# Mutating a helical minibinder against hemerythrin

The starting design was a 64-residue, three-helix minibinder, modelled against hemerythrin from the Telluria group of bacteria.

Target: MHTLLWSSAMELGHAGMDESHRLLFESLGRLARLADREFTPAWGALVQRLEADFREEEALMERLAHPGLRAHREQHASMLAPLHRATGALLRGDPAPARQALAQLPHWFVLHIVSMDLALAEAAANPLPPALRTASGPLHTYN

Starting binder: SRAERIDKLIEALKELFESPEDESEEERKASLKDALKFVDKETDESNKEADAKLRAALKKLLAQ

Its first helix made most of the contacts, lying along the target's Pro106–Glu122 helical stretch and reaching residues near the target's N-terminus. The other two helices contributed from the side. All structures and binding effects here come from computational prediction, not laboratory measurement.

## Phe17→Met and Glu27→Ser

Binder Phe17 rested against the target's His107 and Leu111, while Glu27 had no steady partner. The substitutions reduced predicted affinity, so the starting design stayed. The mutant could not be placed reliably, leaving the cause unclear.

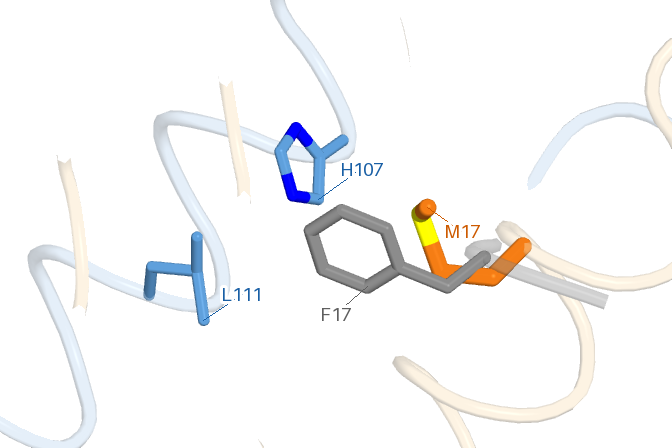
Phe17→Met near target His107 and Leu111, with the old side chain gray, the new one orange and target residues blue. Throughout, dashed lines are the polar contacts of just the one model drawn; the description keeps to bonds found in a majority of the models.

## Arg5→Lys, Ala12→Val, Glu23→Met and Glu42→Tyr

Of these binder residues, only Arg5 held a steady contact, with target Leu12. Predicted engagement improved, and this became the best design so far.

Lys5 hydrogen-bonded to the backbone of target Leu12 and touched Leu118. Val12 met the target's Leu4, Met10 and Val110, Met23 reached His107, and Tyr42 lay against Glu74 and Gln75. Turning idle positions into contacts probably helped, though no single mutation can be credited.

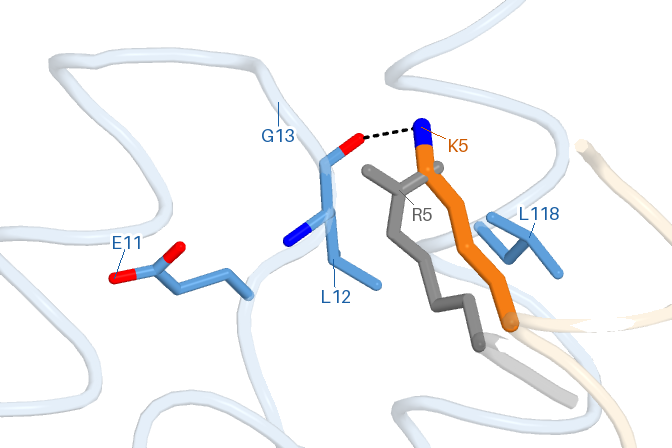
Arg5→Lys beside target Glu11, Leu12, Gly13 and Leu118.

## Leu13→Met, Phe17→Tyr, Tyr42→Glu and Leu54→Phe

Binder Leu13 touched target Val110 and Leu111, Phe17 touched His107, Tyr42 met Glu74 and Gln75, and Leu54 covered Leu111, Val114 and Ser115. Binding was predicted to be strongly disfavoured, and the mutant was dropped.

Tyr17 kept target His107, but Met13 only grazed its partners, Glu42 merely brushed target Met116, and Phe54 retained just Val114. Looser packing at several sites may explain the loss.

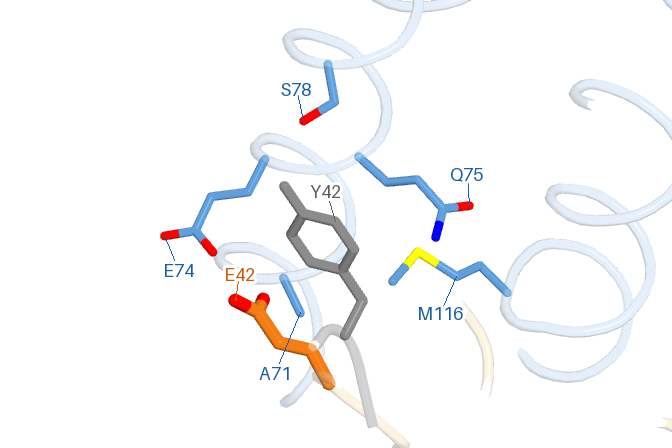
Tyr42→Glu with target Ala71, Glu74, Gln75, Ser78 and Met116.

## Ala35→Val

Ala35, in the binder's second helix, sat against target Leu111. With valine there, predicted affinity fell, so alanine stayed. Val35 kept that contact and added target Trp108, so lost contacts were not the explanation. A branched side chain may fit this helical position poorly.

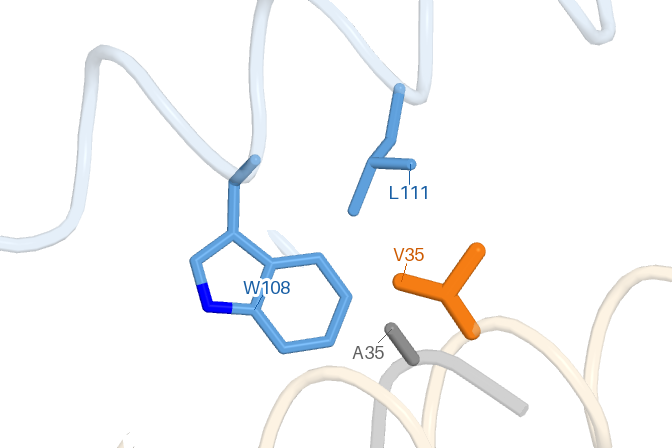
Ala35→Val beside target Trp108 and Leu111.

## Leu9→Arg and Met23→Tyr

Leu9 nestled among the target's Met10, Ile113 and Val114, and Met23 touched His107. Predicted affinity turned out lower, and neither mutation was kept.

Arg9 hydrogen-bonded to the target backbone at Ala9, Met10 and Glu11 but lost Ile113, while Tyr23 hydrogen-bonded to Gln104 and His107. Those bonds may not have repaid the cost of putting a charge in a greasy site.

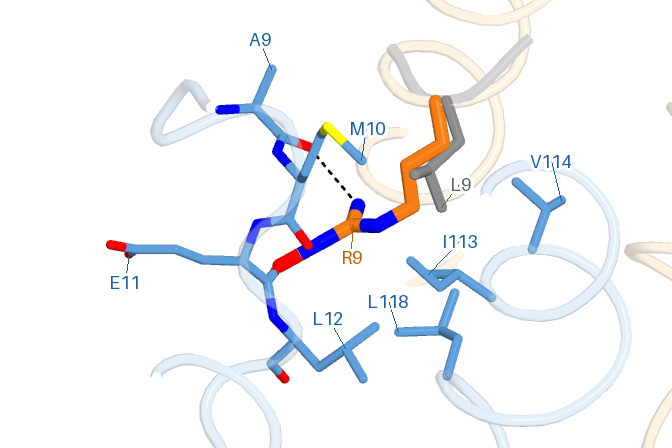
Leu9→Arg among target Ala9 to Leu12, Ile113, Val114 and Leu118.

## Lys5→Trp

Lys5 bonded to the backbone of target Leu12 and touched Leu118. Against the best design so far, tryptophan sharply lowered predicted affinity and was discarded. It lay against target Glu11 and Leu12 without the hydrogen bond, and binder Leu9 and Leu16 each lost a contact. The bulky ring probably disturbed the helix's seating.

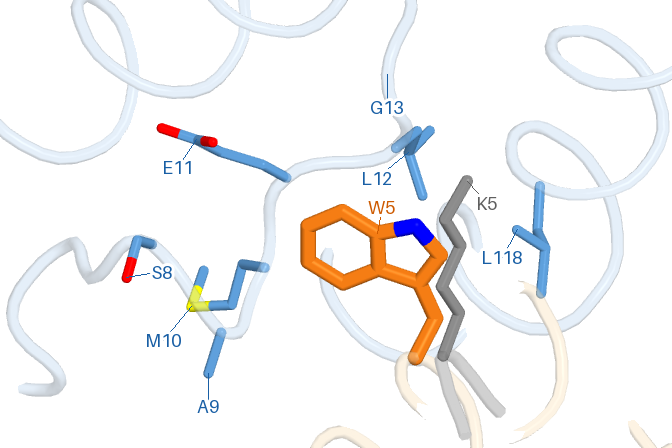
Lys5→Trp beside target Ser8 to Gly13 and Leu118.

## Leu9→Gln

This time Leu9, with its contacts to target Met10, Ile113 and Val114, changed alone. The substitution reduced predicted affinity, so leucine remained. Gln9 held only Val114. Together with the arginine mutant, this suggested that the site prefers a nonpolar side chain.

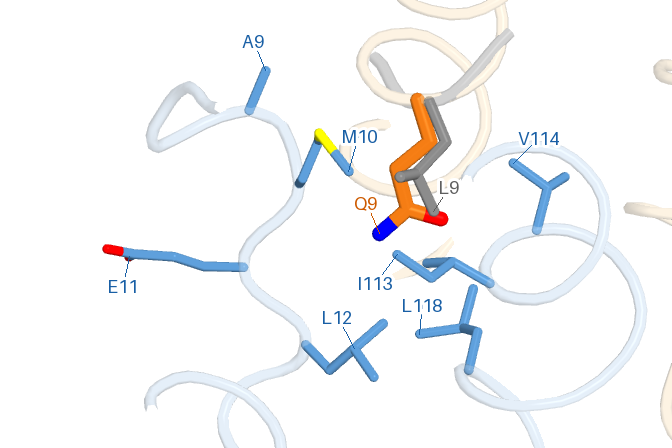
Leu9→Gln with target Met10, Ile113, Val114 and their neighbours.

## Leu54→Trp

Leu54, in the binder's third helix, touched target Leu111, Val114 and Ser115. Modelled engagement was greatly reduced, and the mutant was set aside. No trustworthy binding arrangement emerged. Since phenylalanine here had also accompanied a large loss, aromatic rings may be too bulky.

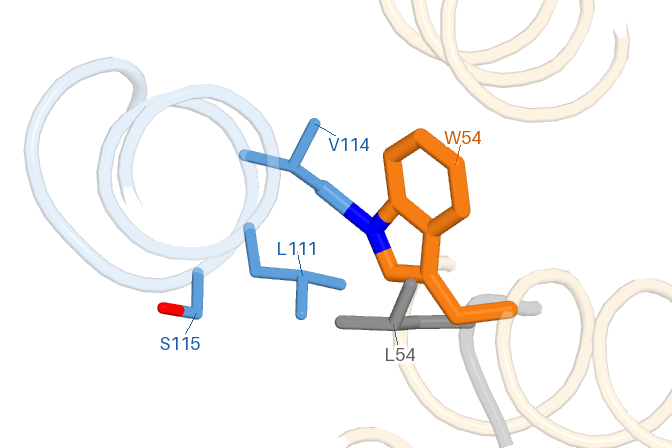
Leu54→Trp near target Leu111, Val114 and Ser115.

## Phe38→Leu and Ser46→Asn

Phe38 then contacted target Gln75, Trp108 and Leu111, while binder loop residue Ser46 skimmed His66 and Ala119. Binding was predicted to be favoured, making this the best design so far.

Leu38 met target Ser115 and Met116, and Asn46 had no steady partner. Binder Leu13 gained target Val114, and Phe17 regained Leu111. The smaller leucine may have let the helices settle, though the two mutations were not separated.

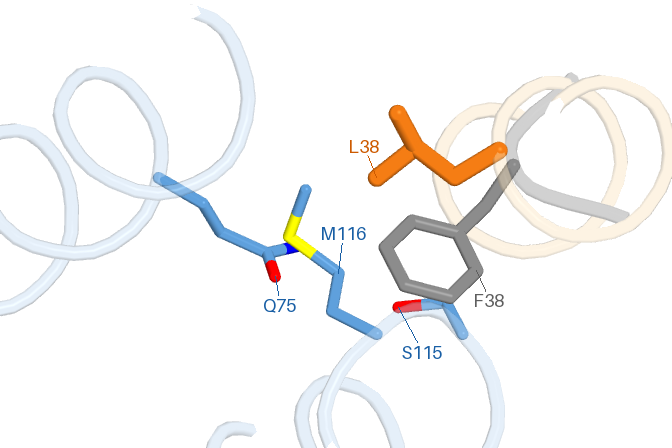
Phe38→Leu near target Gln75, Ser115 and Met116, with the old binder laid onto the new pose.

## Val12→Phe and Glu15→Gln

Val12 touched target Leu4 and Val110, and Glu15 brushed Leu4. With both replaced, predicted affinity fell steeply, so neither change was retained. Phe12 met target Met10 and Val110 but lost Leu4, and Gln15 made no steady contact. Binder Asp22 also lost its backbone hydrogen bond to target Gln104. Crowding by the ring is one possible cause.

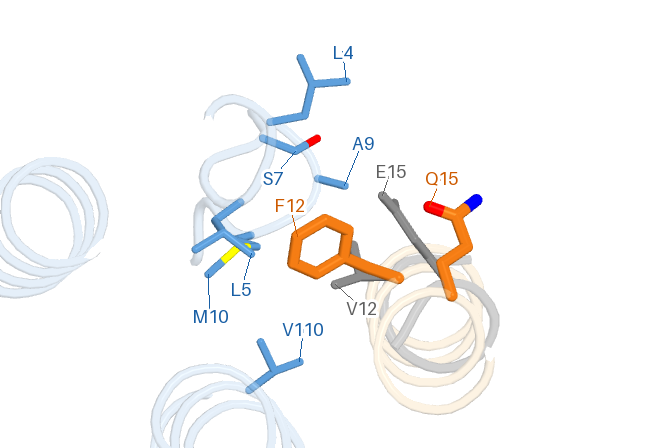
Val12→Phe and Glu15→Gln with target Leu4, Met10, Val110 and nearby residues.

## Arg2→Met

Arg2 formed a salt bridge with target Glu122. Predicted affinity came out much lower, and arginine stayed. Met2 touched target Leu118 and Glu122 but could not pair charges, and the binder shifted. The salt bridge probably anchored this end of the helix.

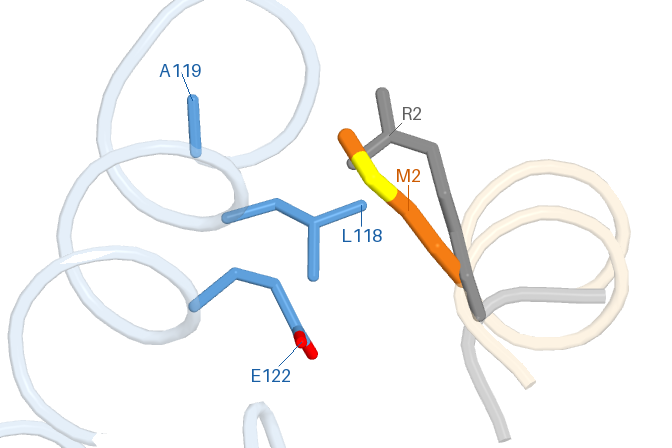
Arg2→Met beside target Leu118, Ala119 and Glu122.

## Lys5→Asp, Lys8→Ala, Pro20→Leu and Asp44→Val

Lys5 engaged target Leu12 and Leu118, Lys8 touched Ala9, Pro20 grazed His107, and Asp44 sat near the like-charged Glu122. Relative to the best design so far, the set greatly lowered predicted affinity and was rejected. Its placement was too uncertain to interpret, although losing Lys5's backbone bond could have outweighed any relief of charge repulsion.

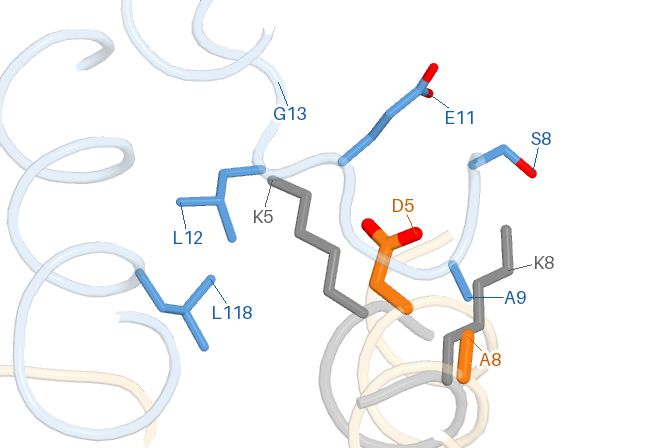
Lys5→Asp and Lys8→Ala near target Ala9, Leu12 and Leu118, with the mutant laid onto the earlier pose.

## Glu15→Ala, Glu27→Phe, Ala35→Glu and Leu38→Thr

Glu15 brushed target Leu4, Glu27 now hydrogen-bonded to Gln104, Ala35 touched Leu111, and Leu38 met Ser115 and Met116. The substitutions reduced predicted affinity and were not carried forward.

The binder shifted, with Ala15 lacking a steady partner, Phe27 touching target Gln104 without the bond, and Thr38 meeting Gln75 and Leu111. Glu35 placed a charge against target Leu111, a plausible cost among several.

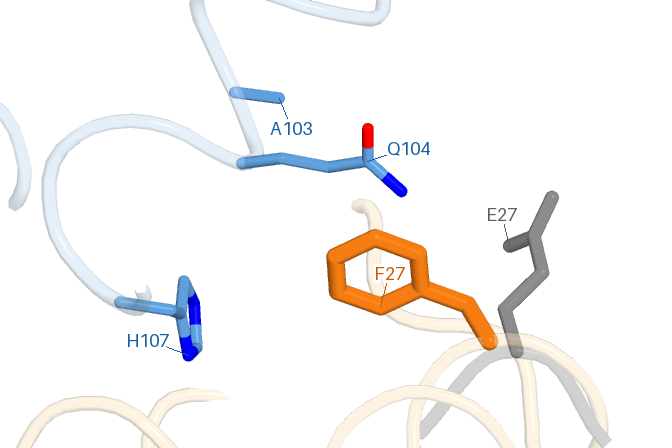
Glu27→Phe near target Ala103, Gln104 and His107, with the old binder laid onto the new pose.

## Met23→Gly

Met23 reached from its loop to target Gln104 and His107. Predicted engagement was reduced, so methionine stayed. Gly23 only skimmed Gln104, and binder Glu27 lost its hydrogen bond to that residue. Glycine probably both removed useful packing and loosened the loop.

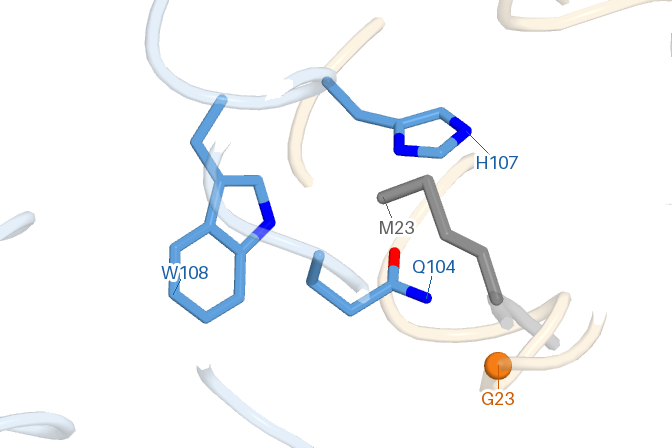
Met23→Gly beside target Gln104, His107 and Trp108.

## Phe17→Trp and Leu58→Gln

Phe17 contacted target His107 and Leu111, and Leu58 lightly touched Leu111. Binding was predicted to be heavily disfavoured, and the pair was dropped. With no dependable model of the complex, crowding by tryptophan and a weakened binder core both remained guesses.

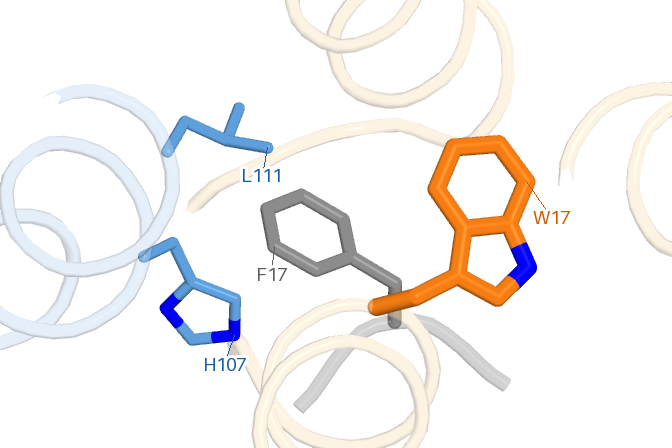
Phe17→Trp near target His107 and Leu111, with the mutant laid onto the earlier pose.

## Phe17→Ser

Phe17, still against target His107 and Leu111, now changed alone. With serine in place, predicted affinity rose, and the mutation was kept.

Ser17 only grazed target His107, but binder Leu13 picked up both His107 and Leu111, and Arg2 gained Ala119. Some contacts disappeared, including binder Leu16's backbone hydrogen bond to target His107. Removing bulk may have let the helix reseat, consistent with the losses in mutants carrying methionine, tyrosine or tryptophan here, though those all had other changes.

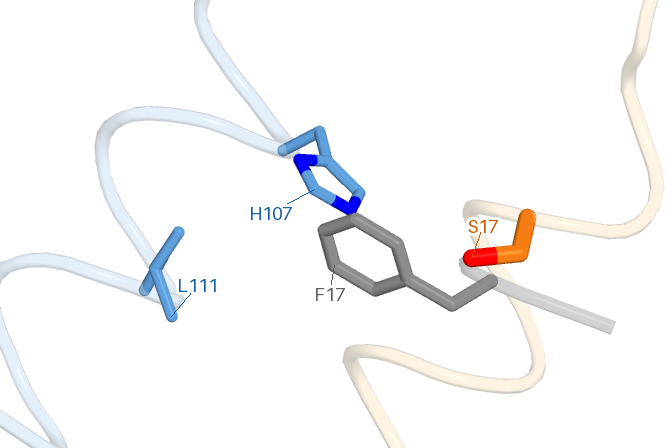
Phe17→Ser beside target His107 and Leu111.

## What this target wants from a binder

The Phe17→Ser mutant was the best overall, with a confidently modelled interface and far better predicted binding than the start. It also carried Arg5→Lys, Ala12→Val, Glu23→Met, Phe38→Leu, Glu42→Tyr and Ser46→Asn.

Final binder: SRAEKIDKLIEVLKELSESPEDMSEEERKASLKDALKLVDKYTDENNKEADAKLRAALKKLLAQ

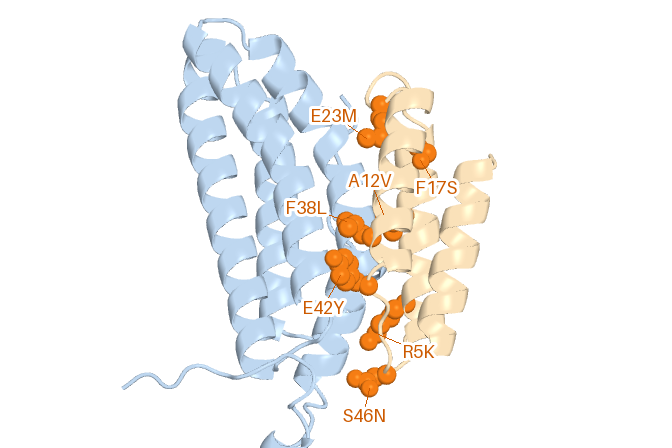
The final complex, with the target pale blue, the binder pale orange and side chains that differ from the start as orange spheres.

The predictions favoured medium-sized aliphatic residues at the centre. Binder Leu9, Val12, Leu13, Leu16 and Leu54 covered the patch around target Met10, Val110, Leu111 and Val114. Small side chains were preferred at binder positions 17 and 35.

At the rim, the predictions favoured binder Arg2 pairing with target Glu122, Lys5 bonding to the Leu12 backbone, and Met23 lying against Gln104, His107 and Trp108. Binder Leu38 and Tyr42 ended up beside target Glu74, although their individual contributions were never isolated.

The predictions argued against polar residues at binder position 9, tryptophan at 5 or 54, glycine at 23 and losing the positive charge at 2. Extra bulk or hydrogen bonds were not, by themselves, enough to improve predicted binding.